The target was a DUF2218 domain-containing protein from Actinopolyspora.

Target sequence: MLTSQAEVATERPQRYLAQLCKHFAHKADSEHDEEKGHVEFDVGRCDMHAEDRTLLLRARAEDREGIERVKQVVGTHLERFGARDELAVQWTDAEGS

Starting antibody Fv, with heavy chain (HC) and light chain (LC) each numbered sequentially: VH: QVQLLESGAELARPGASVKLSCKASGYSATFPFAQWVRQRPGQGLEWIGAISPKSGEARYSQKFKGKATLTADTSSSTASMQLSSLASEDSAVYYCARNHLEIIYWGQGTSVTVSS VL: DIQMTQSPSSLSASLGGKVTITCKANQDIFSELAWYQHKPGKGPRLLIYYADFLESGISSRFSGSGSGRDYSFSISNLEPEDAATYYCLQDEQAQLTFGGGTKLEIK

This is the structural model for those sequences.
Amino acid sequence: MLTSQAEVATERPQRYLAQLCKHFAHKADSEHDEEKGHVEFDVGRCDMHAEDRTLLLRARAEDREGIERVKQVVGTHLERFGARDELAVQWTDAEGS
Amino acid sequence: QVQLLESGAELARPGASVKLSCKASGYSATFPFAQWVRQRPGQGLEWIGAISPKSGEARYSQKFKGKATLTADTSSSTASMQLSSLASEDSAVYYCARNHLEIIYWGQGTSVTVSS
Amino acid sequence: DIQMTQSPSSLSASLGGKVTITCKANQDIFSELAWYQHKPGKGPRLLIYYADFLESGISSRFSGSGSGRDYSFSISNLEPEDAATYYCLQDEQAQLTFGGGTKLEIK
């Protein structure tokens, strides 16, 4: 199991968490509340936590191709949703996962 | 590689029913959704519906409610569509597709011919 | 329902040339638009997803752009194999809808 994490600085972490999860609800398995959420794809999963001034993303997949695809799809959507806030998603891969 | 193995061509009479199947290979039985689409001769593509194998929940285009019934079997990674009360206008190529991440990938299509 | 208006319905172009196809939605679809190539006897083949991302293994001669309601798809340096029908597809809502298609002929 490979993992990667991004800490996205934002004044609106709950808003973006809900936006991501609602967006994927008809394409993937997704649930959320005000502080936590997830999106599960066929190749991997992304868990999300709204923290103070931060949206935390945790991607996981069984292989390198899967983890890179989860990172791309979630990161791209969040950056487009948050373009006016200039959101940037930078992933840090876990060693030895 | 991801591949969709679709059932073979169908020849039916008006009023009959047929069941098309679509088996996914090369990915998990937990795939998010299977889609069904048709193309009648000389026409564009029409969405029929989608089903979540995990929940068993199906959604249909209004045009196909009562015509199509979708099921899925996660243990065999198979999605199926039954078409009932067939009429000549149901003659078409029927495509199975699946969601892979946010993307839809298509099978090769199954021909259904309805003739009297 | 989201409706997609694709233009033109057909076009003819020369080898090495460039063509552009458009799709317009009747409401904002937030870049949830894909472009497919469809040849007889085969399933539609994904080229572009999320309006402007190139699918893995697809030539960079294909490109997409747009946002909101207005989207464009282009093929540069046309090759004989590009003769096909092209469709846009929106998946912003669970009910998928397609453009009417564009038949491209290479002359």
């Amino acid at each position: 199991m490979l993992t990667s994490q991004a800490e996205v600085a934002t004044e609106r972490p709950q808003r973006y968490l809900a936006q991501l999860c609602k967006h994927f609800a008809h394409k993937a398995d997704s649930e959320h509340d005000e502080e936590k959420g997830h999106v599960e794809f066929d190749v991997g999963r992304c868990d999300m936590h709204a923290e103070d001034r931060t949206l935390l993303l945790r991607a996981r997949a069984e292989d390198r191709e899967g983890i890179e695809r989860v990172k791309q799809v979630v990161g791209t959507h969040l950056e487009r949703f948050g373009a006016r806030d200039e959101l940037a998603v930078q992933w840090t891969d876990a060693e030895g996962s | 590689q991801v591949q969709l193995l679709e059932s073979g061509a169908e020849l039916a009479r008006p009023g009959a029913s047929v069941k098309l199947s679509c088996k996914a290979s090369g990915y998990s039985a937990t795939f998010p959704f299977a889609q069904w689409v048709r193309q009648r001769p000389g026409q564009g593509l029409e969405w029929i519906g989608a089903i979540s194998p995990k929940s068993g929940e199906a959604r249909y285009s209004q045009k196909f409610k009562g015509k199509a019934t979708l099921t899925a079997d996660t243990s065999s990674s198979t999605a199926s569509m039954q078409l009932s009360s067939l009429a000549s206008e149901d003659s078409a190529v029927y495509y199975c597709a699946r969601n892979h991440l946010e993307i839809i990938y298509w099978g090769q299509g199954t021909s259904v011919t309805v003739s009297s | 329902d989201i409706q997609m208006t694709q233009s033109p319905s057909s076009l003819s172009a020369s080898l090495g040339g460039k063509v552009t196809i458009t799709c317009k939605a009747n409401q904002d679809i937030f870049s949830e638009l894909a472009w497919y190539q469809h040849k007889p006897g085969k399933g539609p083949r994904l080229l572009i997803y999320y309006a402007d991302f190139l699918e893995s293994g697809i030539s960079s001669r294909f490109s997409g752009s747009g946002s909101g309601r207005d989207y464009s798809f282009s093929i540069s340096n046309l090759e004989p194999e590009d003769a096909a029908t092209y469709y846009c597809l929106q998946d912003e809502q669970a009910q998928l809808t397609f453009g009417g298609g564009t038949k491209l002929e290479i002359k």

All structures and binding effects described here were predicted, and none were measured.

## Round 1: HC K54I and HC R98N

Together, HC K54I and HC R98N were predicted to diminish binding relative to the starting design, which remained the reference. HC K54 had formed a salt bridge with target D29, which isoleucine cannot do, while HC R98 had no stable target contact. The variant yielded no reliable bound structure, leaving the cause uncertain.

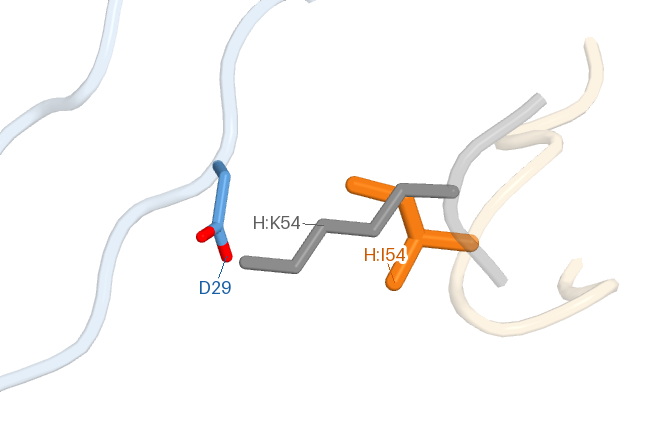
HC K54I beside target D29, with the old side chain in gray, the new in orange and the target in blue. Each close-up shows one of several predicted models, with close polar atoms joined by dashes; only those that persist from model to model count as bonds in the text.

## Round 2: HC T30K and HC L101A

HC T30K with HC L101A was predicted to boost binding, and this variant became the reference. The new lysine formed a salt bridge with target E40, where threonine had made no lasting contact. Alanine kept leucine's backbone hydrogen bond to target D42 and its packing against V43 and R69, but gave up F41.

Neighboring HC E102 now lay against target F24, K27 and F41, perhaps using the room leucine had vacated. Either mutation could have supplied the gain.

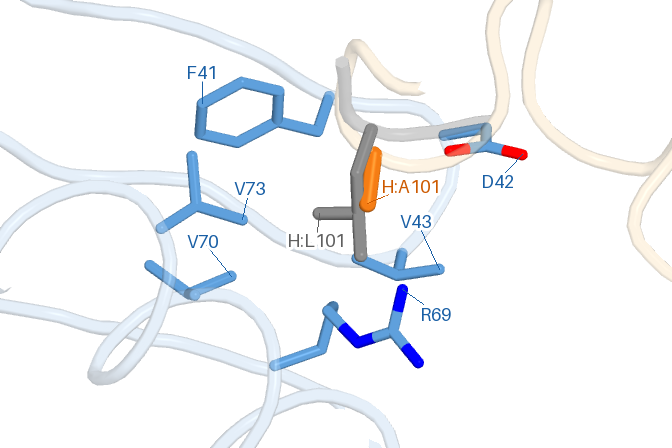
HC L101A among target F41, D42, V43 and R69.

## Round 3: HC I103H and LC F53L

Combining HC I103H and LC F53L left predicted binding about the same, and neither was kept. Histidine hydrogen-bonded to target R69, which isoleucine had only grazed, and leucine rested on target T76 as phenylalanine had. LC E55 also gained a salt bridge with target R69, but HC E102 lost its packing on target K27 and F41, so gains and losses may have canceled.

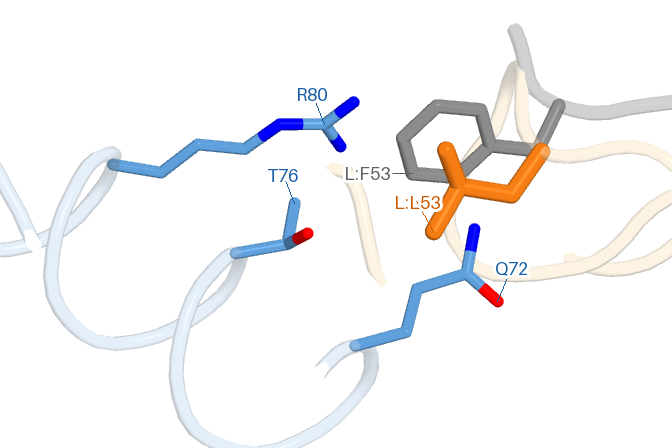
LC F53L near target Q72, T76 and R80.

## Round 4: LC S31D and LC E32H

LC S31D and LC E32H were jointly predicted to diminish binding and were dropped. Aspartate added a salt bridge to target R80. Histidine hydrogen-bonded to target H23 and H77 and reached F81, but lacked glutamate's salt bridge with target K27. Losing that charge pair may have outweighed the additions, although neither mutation was tested alone.

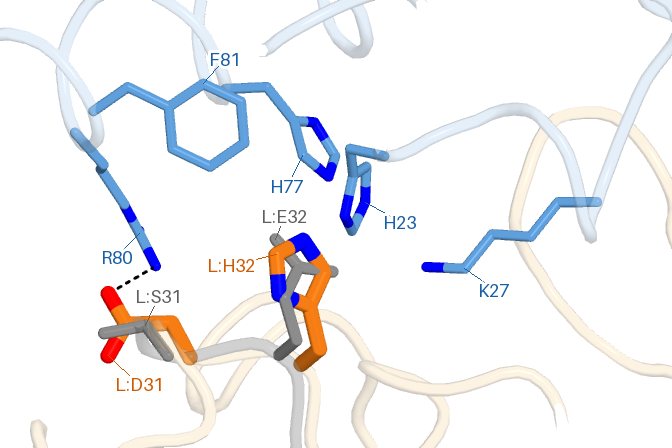
LC E32H and LC S31D with target H23, K27, H77, R80 and F81.

## Round 5: LC F53R and LC E92Y

The pairing of LC F53R and LC E92Y was predicted to boost binding, and both entered the reference. Glutamate had only brushed target H23 and H26. Tyrosine hydrogen-bonded to target Q19, made a backbone hydrogen bond with H23 and packed against F81, a mixed surface suited to an aromatic ring with a polar tip. Elsewhere, HC Q35 gained a hydrogen bond to the target H26 backbone, HC S52 gained one to target D29, and HC K54 moved its salt bridge from target D29 to E40.

Arginine exchanged phenylalanine's packing on target T76 for a place near the like-charged target R80. Tyrosine thus had the more appealing chemistry, but its contribution was not isolated.

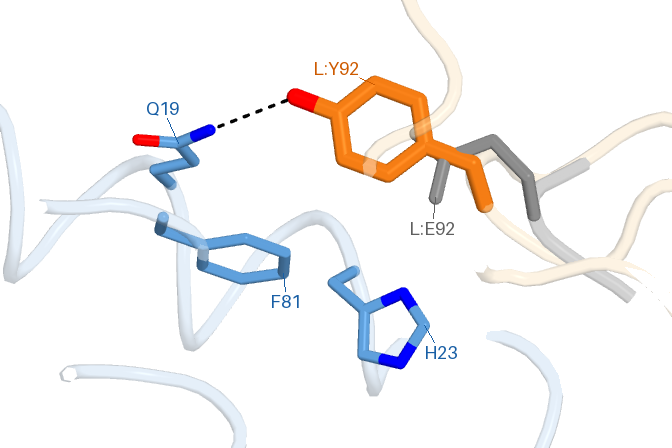
LC E92Y with target Q19, H23 and F81.

## Round 6: HC K54R

HC K54R made no appreciable difference to predicted binding, so lysine stayed. Lysine had paired with target E40, whereas arginine lay against both D29 and E40 and formed its salt bridge with D29. Either positive side chain apparently suited this acidic patch.

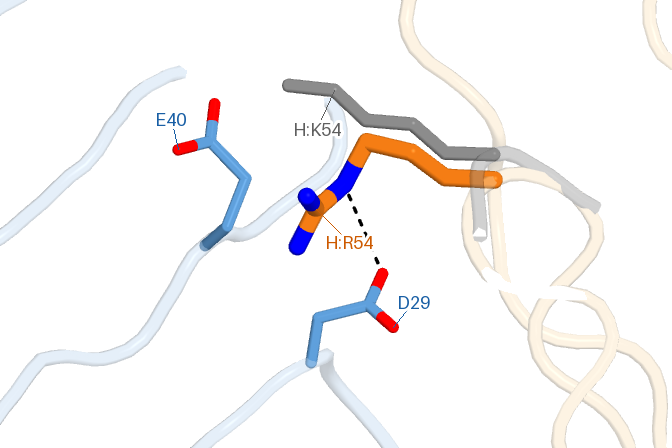
HC K54R beside target D29 and E40.

## Round 7: HC P32L and LC D91P

With HC P32L and LC D91P, binding was predicted to stay roughly level, and the reference stood. Leucine lost a marginal contact with target D42. The new proline replaced aspartate's salt bridge to target K27 with a backbone hydrogen bond. Meanwhile HC F31 settled against target E40, F41 and D42, possibly compensating for the missing charge pair.

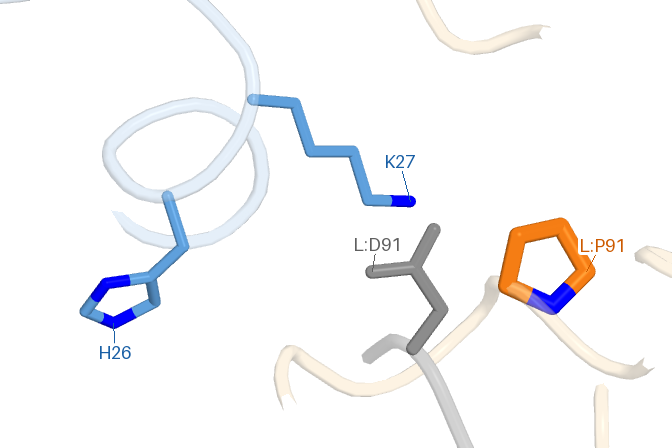
LC D91P near target H26 and K27.

## Round 8: HC K30V and LC Y92I

HC K30V plus LC Y92I was predicted to diminish binding and was set aside. HC K30 no longer had a consistent partner in the reference, and valine added packing on target D42. Isoleucine merely skimmed target H26, surrendering tyrosine's contacts with Q19, H23 and F81. That loss offered a plausible explanation, though valine could have contributed.

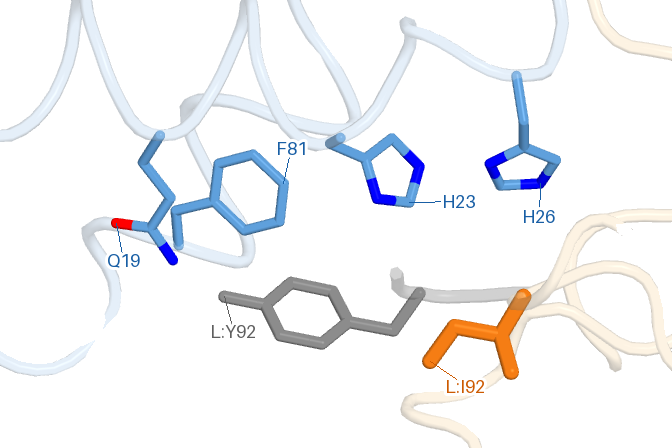
LC Y92I with target Q19, H23, H26 and F81.

## Round 9: LC D91N

On its own, LC D91N was predicted to diminish binding, so aspartate was retained. The salt bridge with target K27 gave way to a backbone hydrogen bond. Because asparagine is nearly the same size but neutral, the result suggested that the charge mattered. Proline had been tolerated here, but alongside a second mutation and fresh HC packing.

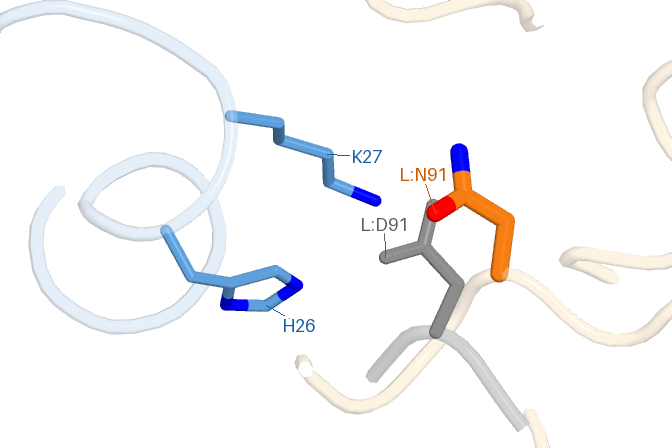
LC D91N beside target H26 and K27.

## Round 10: LC F30N

LC F30N was predicted to diminish binding and was not carried forward. Phenylalanine had rested against target F81, while asparagine lay against R80 instead, and LC Y92 lost its hydrogen bond to target Q19. A small polar amide was probably a poor substitute for contact between aromatic rings.

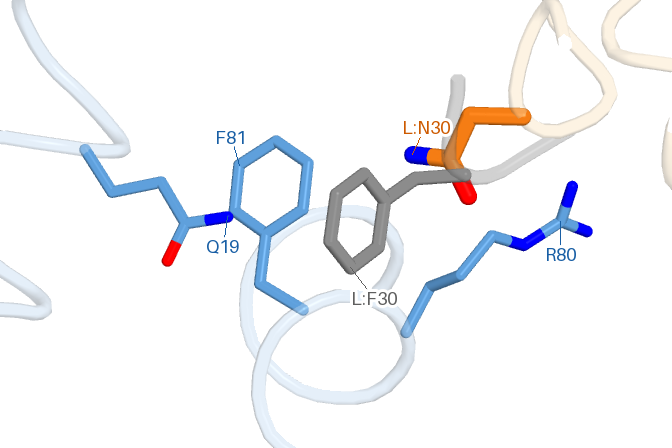
LC F30N with target Q19, R80 and F81.

## Round 11: HC S55P and LC D91E

Introducing HC S55P with LC D91E was predicted to diminish binding, leaving the reference unchanged. Proline lost serine's faint contact with target D29. Glutamate preserved the negative charge but not the salt bridge to target K27, making a backbone hydrogen bond with H26 instead. Its extra length may have misplaced the charge, or proline may have disturbed its own loop, where HC S52 lost its bond to target D29.

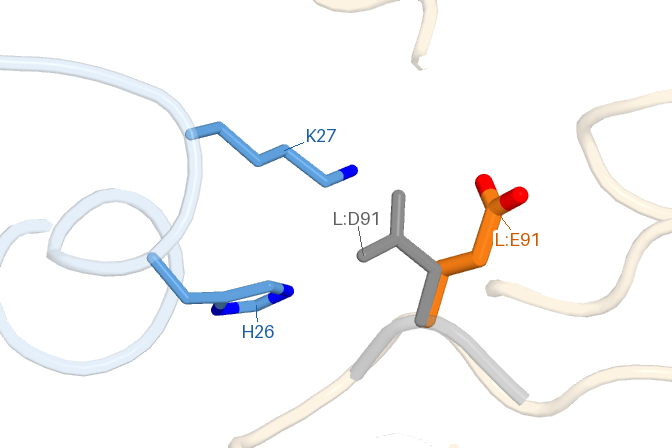
LC D91E near target H26 and K27.

## Round 12: LC S31D and LC Q93S

LC S31D, this time with LC Q93S, was predicted to diminish binding, and both were discarded. Aspartate again paired with target R80, and serine made a backbone hydrogen bond with target H26, which glutamine had hardly reached. However, the hydrogen bonds from HC Q35 to target H26 and from LC Y92 to target Q19 disappeared, and these may have been worth more.

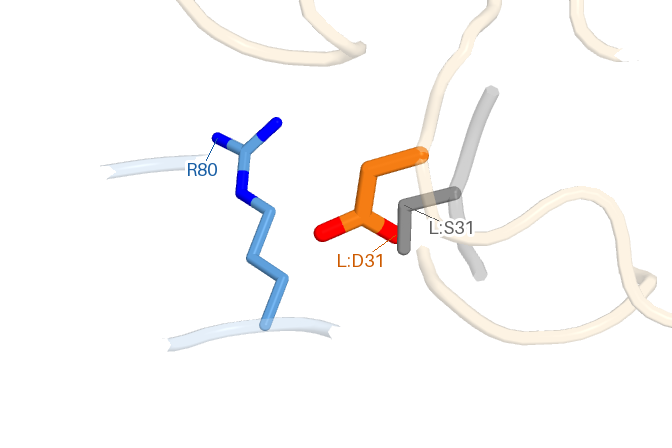
LC S31D beside target R80.

## Round 13: HC R59Y and LC L96G

The combination of HC R59Y and LC L96G was predicted to diminish binding and was not kept. Arginine had leaned on target A25 and hydrogen-bonded to its backbone, while leucine had packed against target H26. Neither replacement held a stable contact, suggesting that this stretch of the target had lost support from both chains.

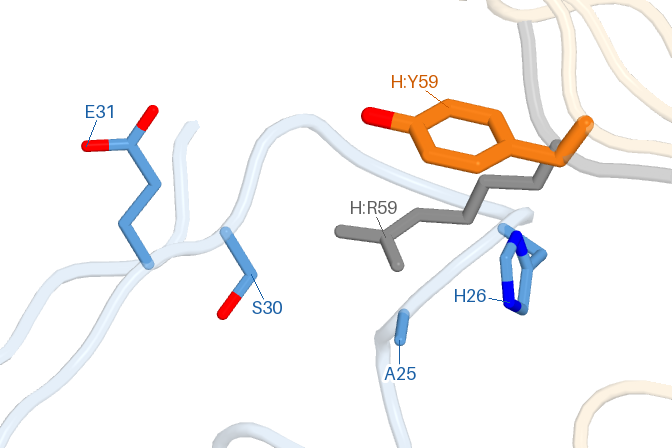
HC R59Y with target A25, H26, S30 and E31.

## Round 14: HC R59V and LC L96Q

At the same positions, HC R59V and LC L96Q were predicted to diminish binding sharply, and the reference held. No dependable complex emerged, so new contacts could not be assigned. Valine lacks the reach and hydrogen-bonding side chain that had engaged target A25, and glutamine is more polar than the leucine that had met target H26. Either change might have been costly.

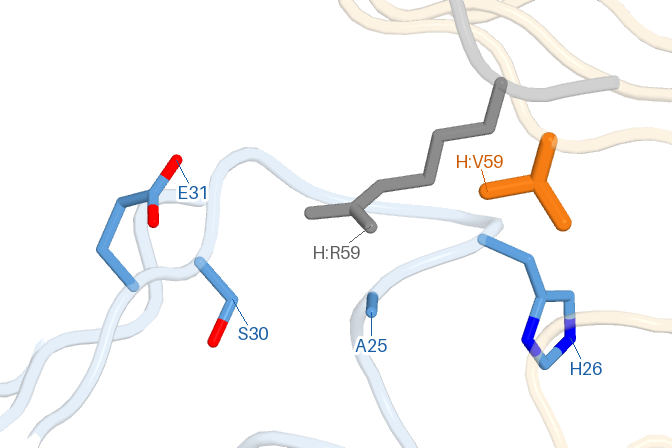
HC R59V, overlaid on the reference's pose, with target A25, H26, S30 and E31.

## Round 15: HC H100Q

Predicted binding was essentially unchanged by HC H100Q, which was not adopted. Glutamine lost histidine's hydrogen bond and packing with target D42, and HC A101 lost its hold on target D42, V43 and R69. The contacts did not explain why this cost so little.

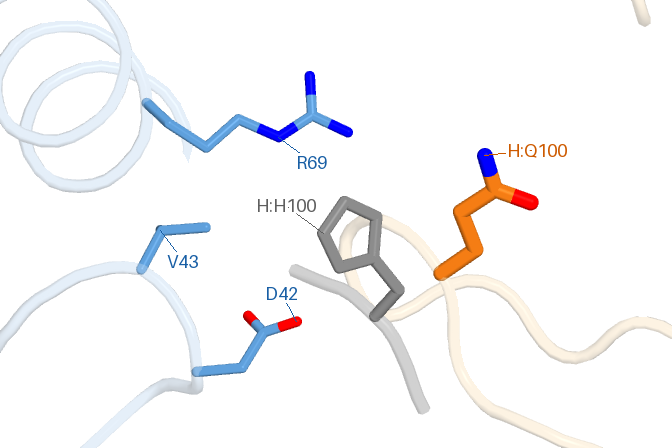
HC H100Q near target D42, V43 and R69.

## Round 16: LC D91Q

LC D91Q was predicted to diminish binding greatly, and aspartate again stayed. Like asparagine, glutamine made a backbone hydrogen bond with target K27 in place of the salt bridge. Added length may have compounded the loss of charge, although the contacts did not account for the larger penalty.

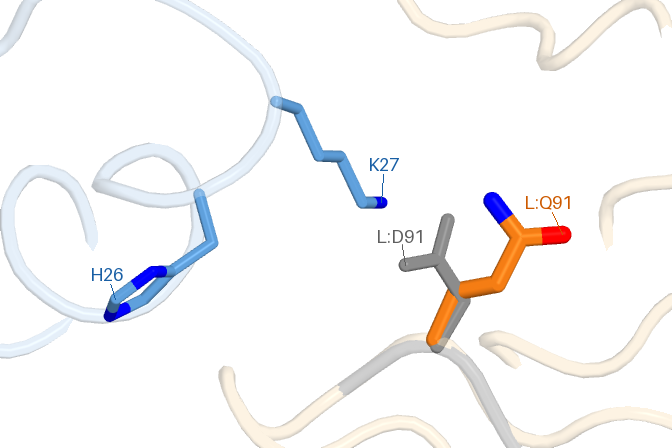
LC D91Q beside target H26 and K27.

## Round 17: HC S52H and LC A94P

HC S52H together with LC A94P was predicted to diminish binding, so neither was retained. Histidine pressed against target D29 without serine's hydrogen bond. Proline made fuller contact with target H26 than alanine had, but HC Q35 lost its bond to that residue's backbone. The added packing seemed not to repay the lost hydrogen bonds.

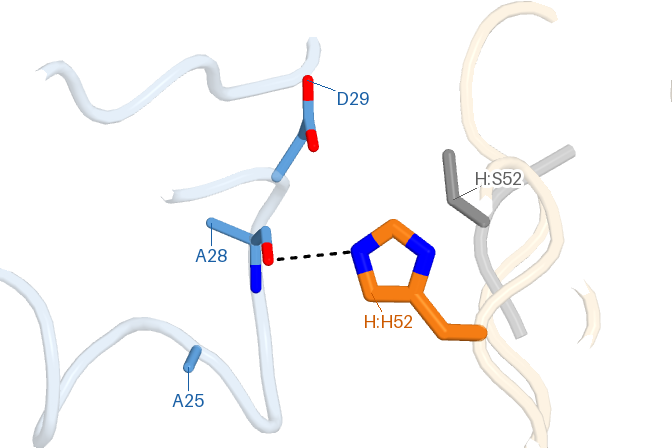
HC S52H with target A25, A28 and D29.

## Round 18: LC A94E

LC A94E was predicted to boost binding and joined the reference. Glutamate, like alanine, only grazed target H26, so direct contact did not explain the gain. The effect may have passed through the surrounding loop, where LC D91 gained a backbone hydrogen bond with target H23 and LC Q93 came to rest on target K22. Elsewhere, HC E102 lost its packing on target F24 and K27.

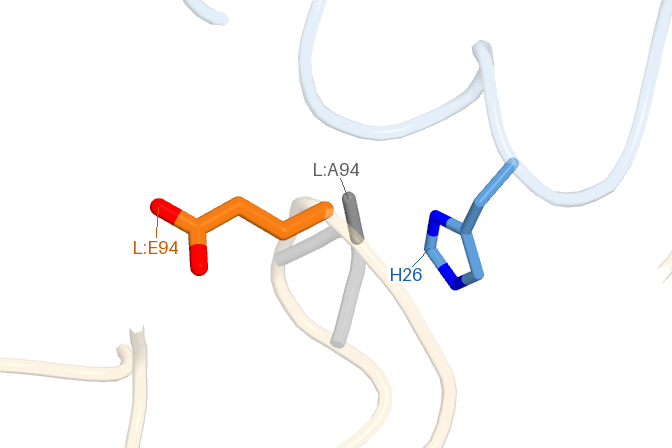
LC A94E beside target H26.

## The final design and the target's preferences

The best design came from round 18 and carried HC T30K, HC L101A, LC F53R, LC E92Y and LC A94E. Together these were predicted to boost binding greatly over the start, with a confidently modeled interface.

Final sequence: VH: QVQLLESGAELARPGASVKLSCKASGYSAKFPFAQWVRQRPGQGLEWIGAISPKSGEARYSQKFKGKATLTADTSSSTASMQLSSLASEDSAVYYCARNHAEIIYWGQGTSVTVSS VL: DIQMTQSPSSLSASLGGKVTITCKANQDIFSELAWYQHKPGKGPRLLIYYADRLESGISSRFSGSGSGRDYSFSISNLEPEDAATYYCLQDYQEQLTFGGGTKLEIK

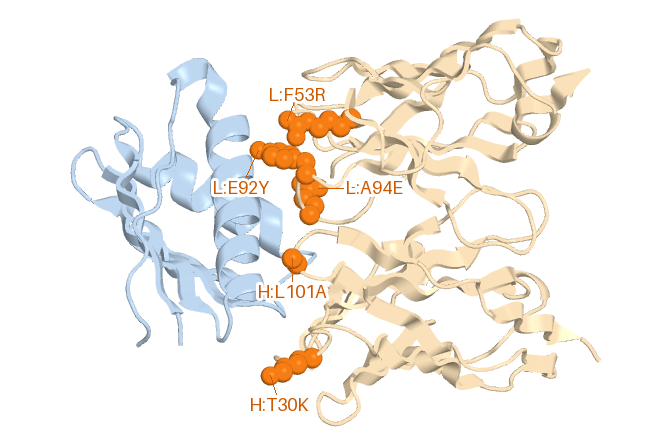
The whole final complex, with the target in pale blue, the binder in pale orange and side chains that differ from the start as orange spheres.

The predictions favored a binder that gripped target H23 through K27 with both chains. The clearest preference was for a short acidic side chain at LC 91, paired with target K27. Aromatic residues were favored against target F81: phenylalanine at LC 30 and, on the evidence of paired mutations, tyrosine at LC 92, which also reached target Q19 and H23. Paired mutations likewise supported keeping LC E32 near target H23 and H77, and HC R59 and LC L96 against target A25 and H26.

At target D29 and E40, the favored arrangement was a small hydrogen-bonding residue at HC 52 and lysine or arginine at HC 54. Alanine sufficed at HC 101 beside target D42 and R69, and glutamate was preferred to alanine at LC 94, apparently for indirect reasons.

The predictions argued against neutral amides at LC 91, a small polar residue at LC 30, and replacing HC R59 and LC L96 together. They also discouraged trading established polar contacts for new ones: both variants with an added salt bridge from LC 31 to target R80 were predicted to bind less well.